The binder, an antibody Fv, covers a largely helical surface of an antibiotic biosynthesis monooxygenase, where small and nonpolar side chains lie among acidic and basic ones. All structures and outcomes here are a model's predictions, not laboratory results.

Target: MIVRIWRGWTTPANADAYEALLKGEVFPGIFAKRVDGFEAIELLRRDDGDEVEFTTLMWFRDLDAVKAFAGHDYEAAYVPVAARRILKRFDDRSRHHERRAREVPEQRETGKG

Starting design: VH: EVQLQQSGAELVRPGALVKLSCKASGFTSTDYFIHWVKQRPEQGLELIGWIIAKYGVAIYDPKFQDKASITADTSSNTAYLQLSSLTSEDTAVYYCARSEGEFLKYWGQGTTLTVSS VL: DIKMTQSPSSMSASLGESVTITCKASRDINNALSWYQQKPWKSPKTLIYYANRLDDGVPSRFSGSGSGQDYSLTISSLESDDTATYYCLQFFRNDYTFGSGTKLELK

This is the structural model for those sequences.
């Protein structure tokens, strides 16, 4: 599993509009591509006084899936014109990390067994 | 179902101002994105700009930055395109469209604007 | 600005034939391309999105293909109702550019 990480920052006044753009346009567009090996996207938000920070985490099976999504220059960030008009600043490049472990506490099954 | 109903045809003089409307219905969210598109018979289709209706955030193609003003009234689910300092080059059919996933998915019926002396 | 070259500008074909319309972008647009049908005096109707995804209610005789800079719309088993002008639209990064259109007439 590979995570593709990108960050963008808005003013507090623009934060809700930007979140709406992501959920209403950008994410549906990503899903509509139906890229083989794209597993999930998470949107994280942090209100930080003068700025609101948004982080997207996109999960891919492998680097080939990332390239299928983003092309050969796969580190280049996809930042639509509308986003550029709303964002105060943003990462020009997405960072990719290989997941080395995912540990989940085991839940004991009780009751139906 | 999503429906976009546009205002009727307009015949106006050069130099005038016109405001076209696009009433949206059939979606469950006020977070909708309305685009305006110009079509002249020999010039093809051109994007004018769009608006994130709930927040009043309008984005314009640079060619139309000084010609067009896009607004919305969420209480009536209506988006507006205002065109100023009209010339014969503004004679066209104007469409509104709602995007999903960044492509234009639903289209209004179009409004014919004729600028004539 | 991304330039779109659509061809041919017009064509004639017979019922039951297949036709192919092409659009070429001036750069890689990563499948951010849609196809529209417009009949006289009507608004455009969405056919294909993201290069090869058929929109709801569109007959399967319409198909899209391509990648990178080169994209095609194929209409198989032409019907009289297919008389229309067809447009591509690239929407890569919200930098919208329409093709010039292809007028299709049946013989």
């Amino acid at each position: 599993m590979i995570v593709r990480i990108w960050r963008g920052w808005t003013t507090p006044a623009n934060a809700d509009a930007y979140e709406a753009l992501l959920k209403g346009e950008v994410f549906p567009g990503i899903f509509a591509k139906r890229v083989d090996g794209f597993e999930a996207i998470e949107l994280l938000r942090r209100d930080d006084g003068d700025e609101v920070e948004f982080t997207t985490l996109m999960w891919f099976r492998d680097l080939d899936a990332v390239k299928a999504f983003a092309g050969h220059d796969y580190e280049a960030a996809y930042v639509p014109v509308a986003a550029r008009r709303i964002l105060k600043r943003f990462d020009d490049r997405s960072r990719h990390h290989e997941r080395r472990a995912r540990e989940v506490p085991e839940q004991r099954e009780t009751g139906k067994g | 179902e999503v429906q976009l109903q546009q205002s009727g045809a307009e015949l106006v003089r050069p130099g005038a101002l016109v405001k076209l409307s696009c009433k949206a219905s059939g979606f469950t969210s006020t977070d909708y994105f309305i685009h305006w598109v110009k079509q002249r018979p020999e010039q093809g289709l051109e994007l004018i700009g769009w608006i994130i209706a709930k927040y009043g955030v309008a984005i314009y193609d640079p060619k139309f930055q000084d010609k067009a003003s896009i607004t919305a009234d969420t209480s009536s689910n209506t988006a507006y395109l205002q065109l100023s300092s009209l010339t014969s080059e503004d004679t066209a059919v104007y469409y509104c469209a709602r995007s999903e996933g960044e492509f234009l998915k639903y289209w209004g019926q179009g409004t014919t604007l004729t600028v004539s002396s | 600005d991304i330039k779109m070259t659509q061809s041919p500008s017009s064509m004639s074909a017979s019922l039951g034939e297949s036709v192919t319309i092409t659009c070429k972008a001036s750069r890689d647009i990563n499948n951010a391309l849609s196809w529209y049908q417009q009949k006289p005096w009507k608004s455009p109707k969405t056919l294909i999105y993201y290069a090869n995804r058929l929109d709801d209610g569109v007959p399967s005789r319409f198909s899209g293909s391509g990648s990178g800079q080169d994209y095609s719309l194929t209409i198989s088993s032409l019907e009289s109702d297919d008389t229309a002008t067809y447009y591509c639209l690239q929407f890569f990064r919200n930098d919208y550019t329409f093709g010039s259109g292809t007028k299709l007439e049946l013989k």

Numbering is sequential along each chain. Binder residues carry VH or VL, and unprefixed residues belong to the target. Initially, VH covers the helix around Ala17 and Glu25 and reaches Ala82, Arg85 and Ile86, while VL meets Gly29 to Arg34 and the loop around Tyr78. Each candidate is made from, and compared with, the best design so far, the incumbent.

Candidate 1 is VH G101A+E102Q, in CDR-H3. VH Gly101 only grazes the target, while VH Glu102 lies against Glu25 and hydrogen-bonds to it through the backbone, and also to Tyr78. With these replacements, predicted binding appears enhanced, and both are carried forward. VH Ala101 packs against Pro28, and VH Gln102 keeps the Glu25 contacts, though not the Tyr78 bond. Added nonpolar contact and less negative charge beside Glu25 may each help.

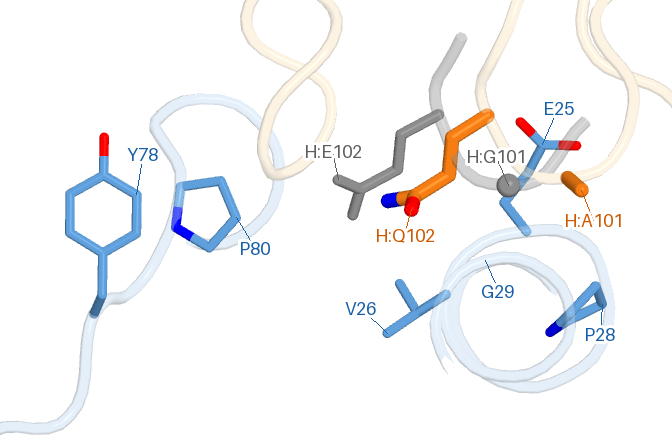
VH G101A+E102Q near Glu25, Pro28 and Tyr78, with old side chains gray, new ones orange and target residues blue. In every panel, a dashed line is a polar contact in that particular model; the description keeps to bonds found in a majority of the models.

Candidate 2 is VH Y55L + VL Y50W. VH Tyr55 covers Asp16, Ala17 and Ala20, and VL Tyr50 covers Gly29, Ala32 and Lys33. Together, the replacements give a predicted affinity that is compromised. VL Trp50 keeps the same partners, but VH Leu55 touches only Ala17 and Ile86, and neighboring contacts rearrange. Leucine may cover the alanine-rich helix less well than a flat ring.

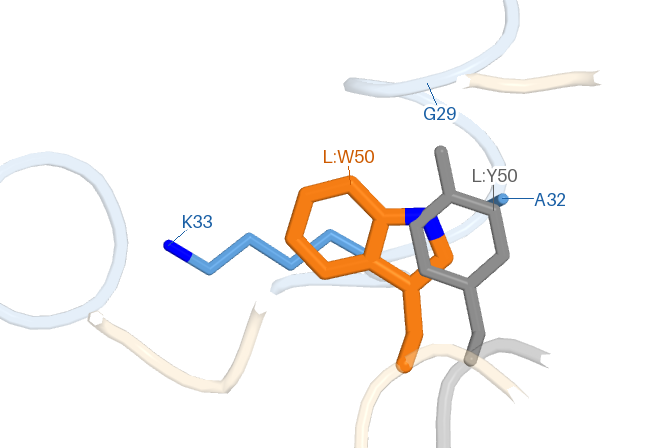
VL Y50W beside Gly29, Ala32 and Lys33.

Candidate 3 pairs VH Y55L with VL N30W, where the asparagine hydrogen-bonds to the Phe69 backbone. This variant is predicted to bind worse. VL Trp30 trades that bond for packing on Ala70 and Tyr78, while VH Leu55 again leaves Asp16 and Ala20, and VH Val57 loses Ile86. Either replacement could be responsible.

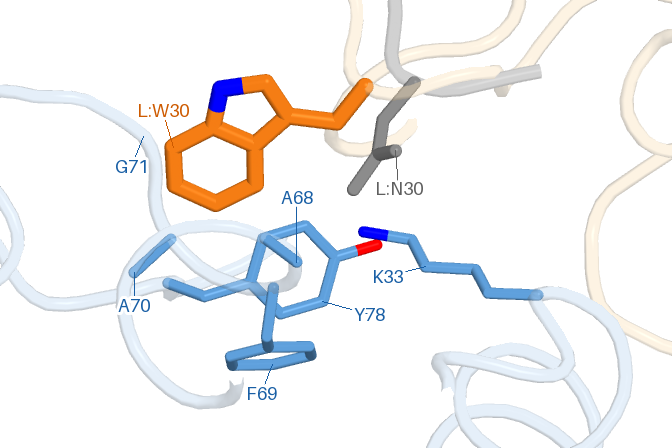
VL N30W near Phe69, Ala70 and Tyr78.

Candidate 4 is VH D31S+Y55E+I59M. VH Asp31 skims Ala20, VH Tyr55 covers its helix, and VH Ile59 rests on Ala82 and Arg85. With these changes, affinity is expected to decrease. VH Ser31 and VH Met59 reproduce the old contacts, but VH Glu55 retains only Ala17. Lost coverage and a carboxylate near Asp16 are plausible costs.

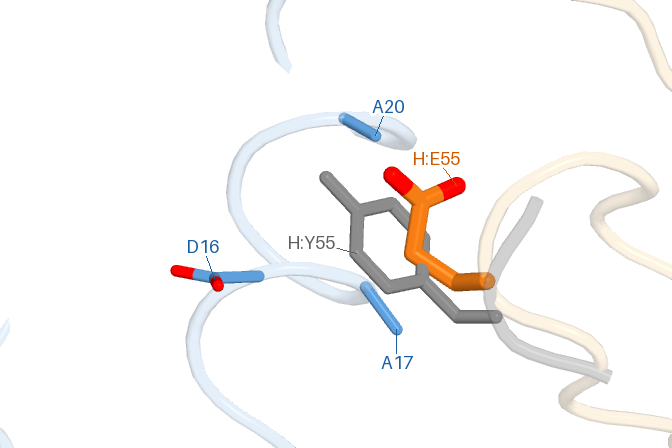
VH Y55E beside Asp16, Ala17 and Ala20.

Candidate 5 is VH F33V+Y55H + VL R53F. Besides the helix-covering VH Tyr55, it alters VH Phe33, which touches Leu21, Gly24 and Glu25, and VL Arg53, which bonds to the Ala32 backbone and lies against the like-charged Arg34. The variant is predicted to bind about equally, and the incumbent stays. VH Val33 keeps Glu25, VH His55 keeps Asp16 and Ala17, and VL Phe53 packs on Arg34. Relief of charge repulsion may offset reduced packing.

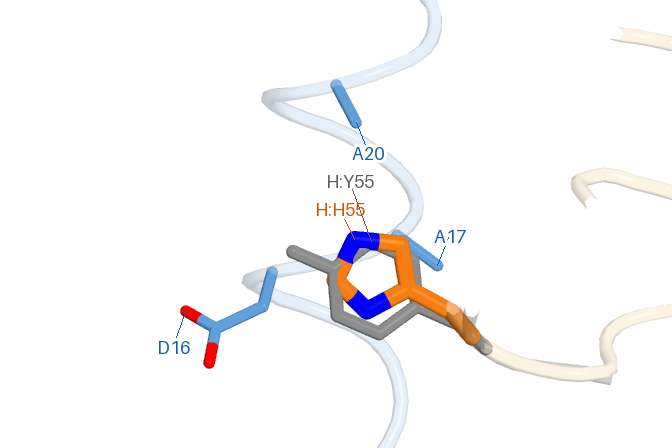
VH Y55H beside Asp16, Ala17 and Ala20.

Candidate 6, VL Y50S+F92S, replaces the rings that rest on Gly29, Ala32 and Lys33 and on Tyr78, respectively. In its presence, modelled binding appears diminished. VL Ser50 reaches only Ala32, VL Ser92 makes no lasting contact, and VL Arg53 loses its backbone bond. Serine is probably too small to cover these surfaces.

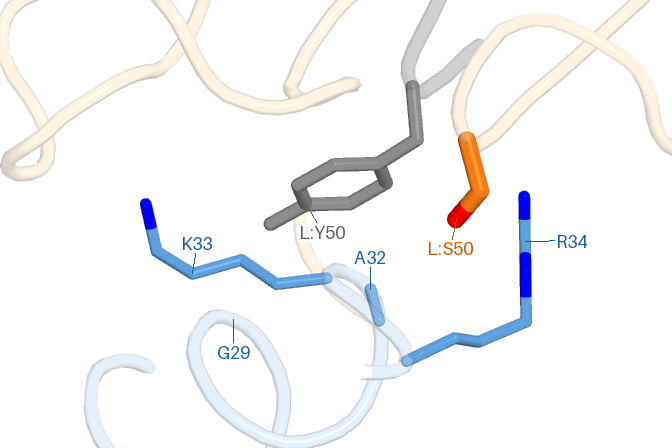
VL Y50S near Gly29, Ala32, Lys33 and Arg34.

Candidate 7 is VH S99D+Q102K + VL F92Y. Both original VH residues hydrogen-bond to Glu25, and VL Phe92 packs on Tyr78. These replacements give a predicted affinity that is severely compromised. No reliable binding geometry emerges, so contacts cannot explain the result, although an aspartate facing Glu25 would be expected to repel it.

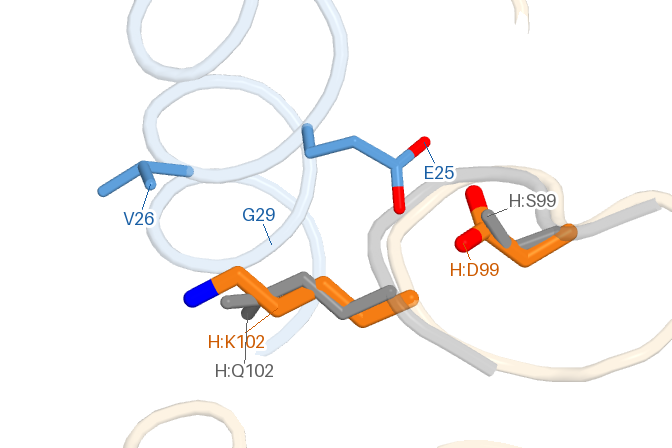
VH S99D+Q102K, laid onto the earlier design's pose, near Glu25, Val26 and Gly29.

Candidate 8 is VH V57Y+E100Q + VL D95L. VH Val57 touches Ile86, while VH Glu100 and VL Asp95 merely brush Glu25 and Tyr78, respectively. The variant is predicted to bind better and becomes the incumbent. VH Tyr57 keeps Ile86, VH Gln100 stays peripheral, and VL Leu95 now packs on Val81. The new hydrophobic contact and the removal of acidic groups may both contribute.

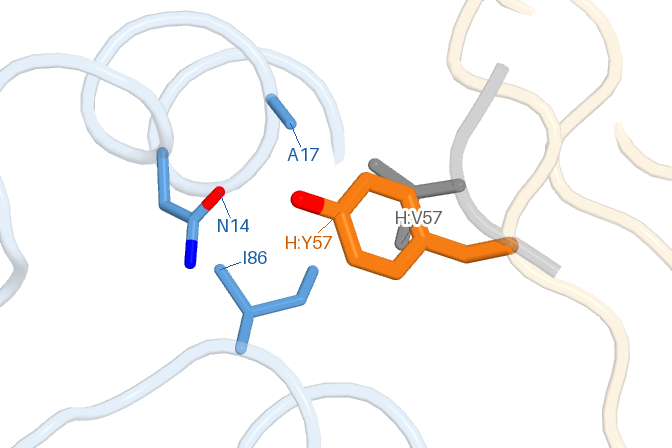
VH V57Y near Asn14, Ala17 and Ile86.

Candidate 9 is VH F33Y+Q102L + VL F92V. VH Phe33 lies on Leu21 and Glu25, VH Gln102 engages Glu25, and VL Phe92 meets Tyr78. Affinity is expected to fall sharply. The model cannot place this binder with confidence, leaving the cause unresolved.

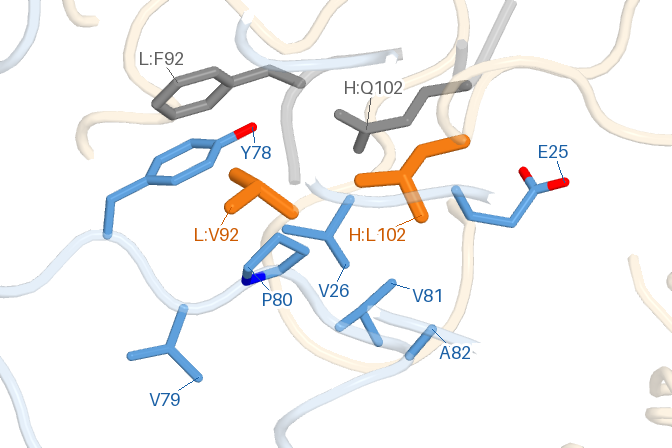
VH Q102L + VL F92V near Glu25, Val26 and the stretch from Tyr78 to Ala82.

Candidate 10 is VH I52S + VL A32Y+R53L. VH Ile52 grazes Leu21 and Ile86, VL Ala32 has no stable partner, and VL Arg53 sits against Arg34. The variant is predicted to bind better, and all three replacements are retained. VL Tyr32 packs on Lys33 and Tyr78, VL Leu53 keeps Arg34, VH Ser52 makes no consistent contact, and VH Tyr57 gains Arg85. Filling unused space and removing repulsion are likely contributors. In this incumbent, VH Gln102 also bonds to Tyr78.

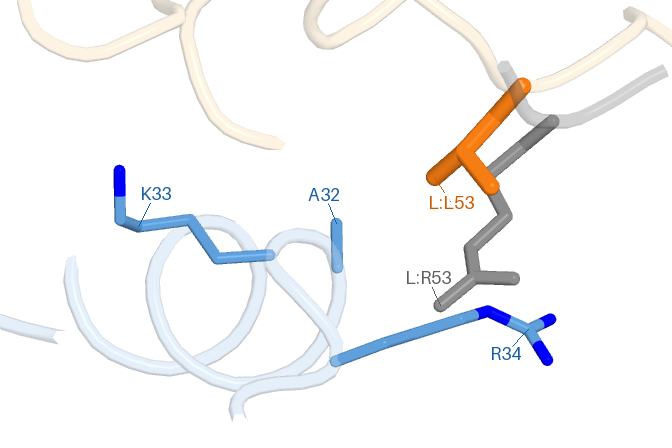
VL R53L beside Ala32, Lys33 and Arg34.

Candidate 11 is VH F33Y+Y57M + VL N30D. VH Phe33 contacts Leu21 and Glu25, VH Tyr57 contacts Arg85 and Ile86, and VL Asn30 bonds to Lys33 and Phe69. Predicted binding appears greatly diminished, with no dependable pose. VH F33Y is shared with candidate 9, so its hydroxyl may be hard to accommodate, but it is not tested alone.

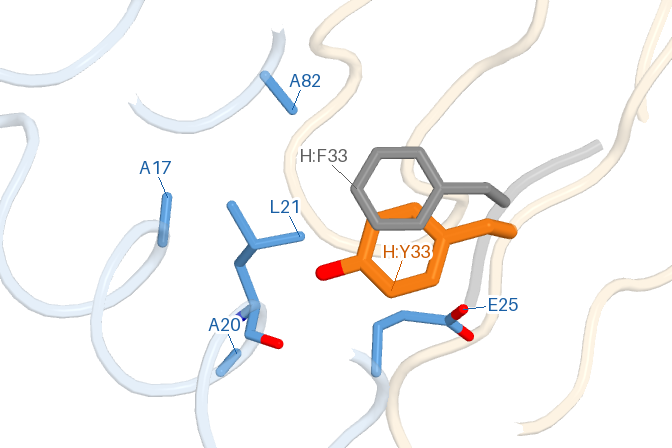
VH F33Y near Ala20, Leu21 and Glu25.

Candidate 12 is VH Y55I + VL L53Y+F92L. The original residues cover the Ala17 helix, Arg34 and Tyr78, respectively. The resulting affinity is predicted to be compromised. VL Tyr53 adds packing and a hydrogen bond at Lys33, but VH Ile55 leaves its helix for Ile86, and VL Leu92 scarcely reaches Tyr78. Losing the rings probably outweighs the gain.

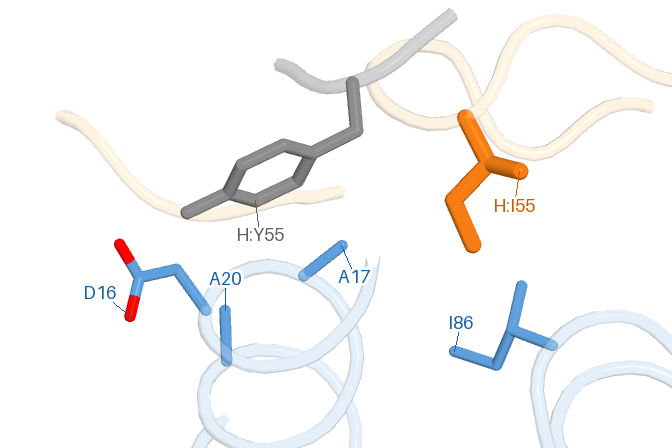
VH Y55I with Asp16, Ala17, Ala20 and Ile86.

Candidate 13 is VH Y57F+Q102G + VL Y32A. VH Tyr57 rests on Arg85 and Ile86, VH Gln102 links Glu25 and Tyr78, and VL Tyr32 spans Lys33 and Tyr78. This variant is predicted to bind far worse. VH Phe57 loses Arg85, VH Gly102 keeps only the backbone bond to Glu25, and VL Ala32 loses steady contact. Support for Tyr78 is withdrawn from both chains, which may explain the large drop.

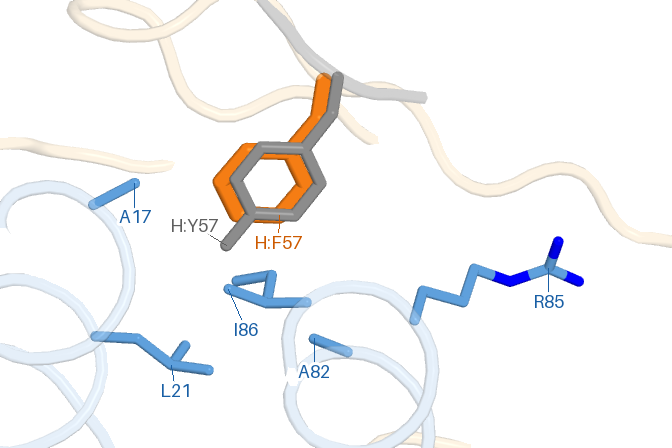
VH Y57F near Ala82, Arg85 and Ile86.

Candidate 14 is VH S52I+Y55H + VL Y32K. VH Ser52 has no regular partner, whereas VH Tyr55 covers the Ala17 helix and VL Tyr32 meets Lys33 and Tyr78. Affinity is expected to decrease greatly. The pose is too uncertain to interpret. Candidate 5 accommodates both VH Ile52 and VH His55, so suspicion falls on the new lysine near Lys33.

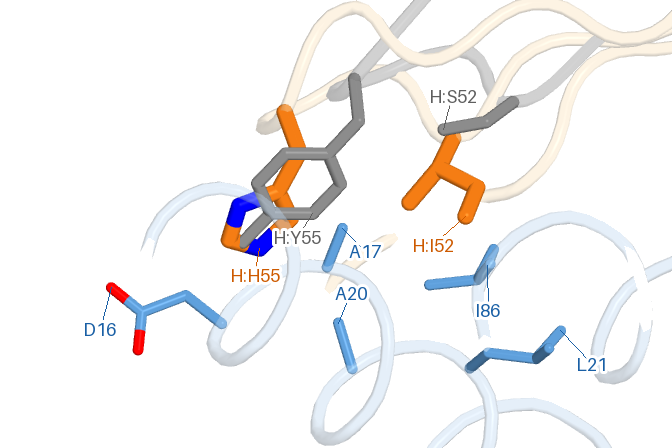
VH S52I+Y55H near Asp16, Ala17, Ala20, Leu21 and Ile86.

Candidate 15 is VH Y57F + VL R93N. VH Tyr57 packs on Arg85 and Ile86, while VL Arg93 lies along Tyr78, near Arg84, with backbone bonds to Tyr78 and Val81. The variant is predicted to bind worse. VL Asn93 keeps only the Val81 bond, and VH Phe57 again loses Arg85. These losses apparently exceed any benefit of removing charge near Arg84.

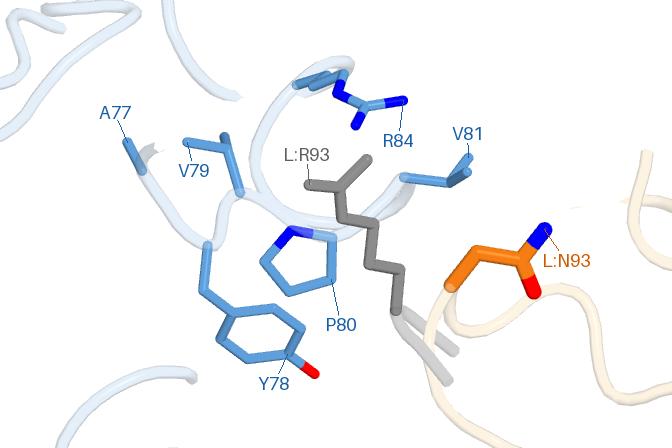
VL R93N beside Tyr78, Val81 and Arg84.

Candidate 16, VH Y55F+Y57H, alters the tyrosines on the Ala17 helix and on Arg85 and Ile86. Modelled binding appears diminished. VH Phe55 preserves its contacts, whereas VH His57 only brushes Asn14 and Ala17, making it the likelier cause.

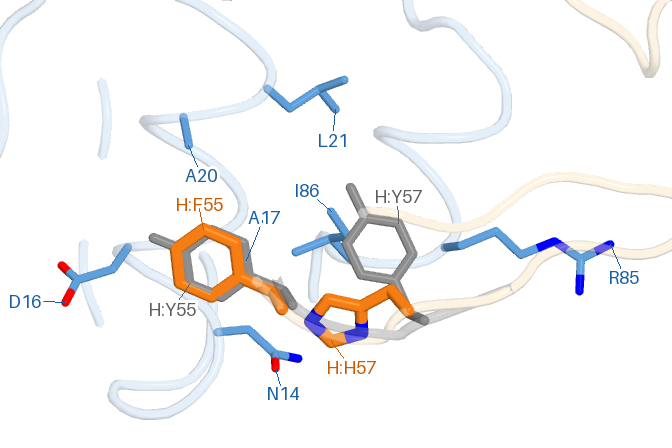
VH Y55F+Y57H with Asp16, Ala17, Ala20, Arg85 and Ile86.

Candidate 17, VL Y32R+Y50R, replaces two tyrosines that both pack on Lys33. The predicted affinity is severely compromised. No trustworthy pose is obtained, but added positive charge would be expected to oppose Lys33 and Arg34.

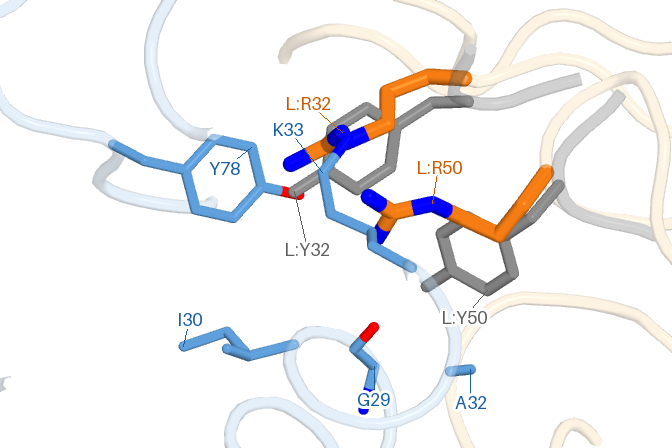
VL Y32R+Y50R, laid onto the earlier design's pose, near Gly29, Ala32, Lys33 and Tyr78.

Candidate 18 is VH I59L+Q102D. VH Ile59 covers Val81, Ala82 and Arg85, and VH Gln102 engages Glu25 and Tyr78. This variant is predicted to bind worse. VH Leu59 keeps the same partners, but VH Asp102 loses the Tyr78 bond and the packing on Glu25, and brings like charge close to that glutamate. This probably outweighs new contacts from VH Thr30 and VH Asp31.

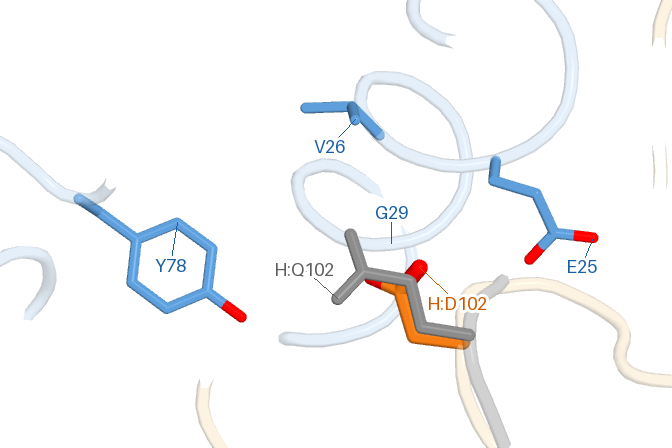
VH Q102D near Glu25 and Tyr78.

The best design is candidate 10, which accumulates VH I52S+V57Y+E100Q+G101A+E102Q and VL A32Y+R53L+D95L. It is predicted to bind far better than the starting design, with a confidently modelled interface.

Final design: VH: EVQLQQSGAELVRPGALVKLSCKASGFTSTDYFIHWVKQRPEQGLELIGWISAKYGYAIYDPKFQDKASITADTSSNTAYLQLSSLTSEDTAVYYCARSQAQFLKYWGQGTTLTVSS VL: DIKMTQSPSSMSASLGESVTITCKASRDINNYLSWYQQKPWKSPKTLIYYANLLDDGVPSRFSGSGSGQDYSLTISSLESDDTATYYCLQFFRNLYTFGSGTKLELK

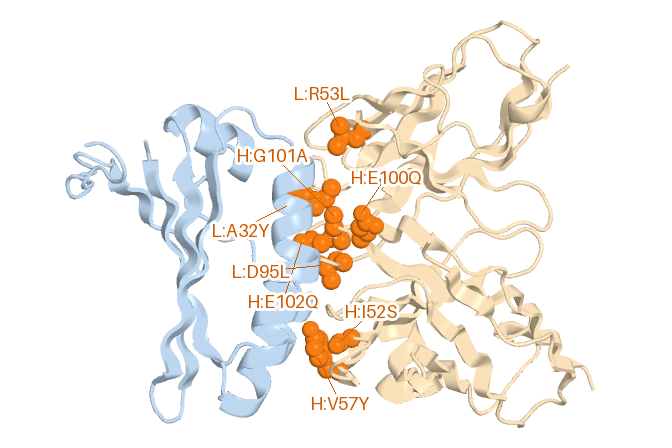
The final complex, with the target pale blue, the binder pale orange and side chains that differ from the start as orange spheres.

Because replacements are always combined, individual preferences remain inferences. Around Glu25, the predictions favor neutral polar partners, VH Ser99 and VH Gln102, with VH Ala101 against Pro28 and VH Phe33 on Leu21. They favor rings at VH 55 over the Ala17 helix, at VL 32 and VL 50 around Lys33, and at VL 92 on Tyr78. Tyrosine at VH 57 suits Arg85 and Ile86, while nonpolar VH Ile59 and VL Leu95 cover Val81, and uncharged VL Leu53 suits Arg34. VL Asn30 and VL Arg93 supply hydrogen bonds worth preserving.

The predictions argue against acidic groups near Glu25 or Asp16, basic groups near Lys33 and Arg34, small or aliphatic substitutes for the rings at VH 55 and VL 32, 50 and 92, and, more tentatively, tyrosine at VH 33.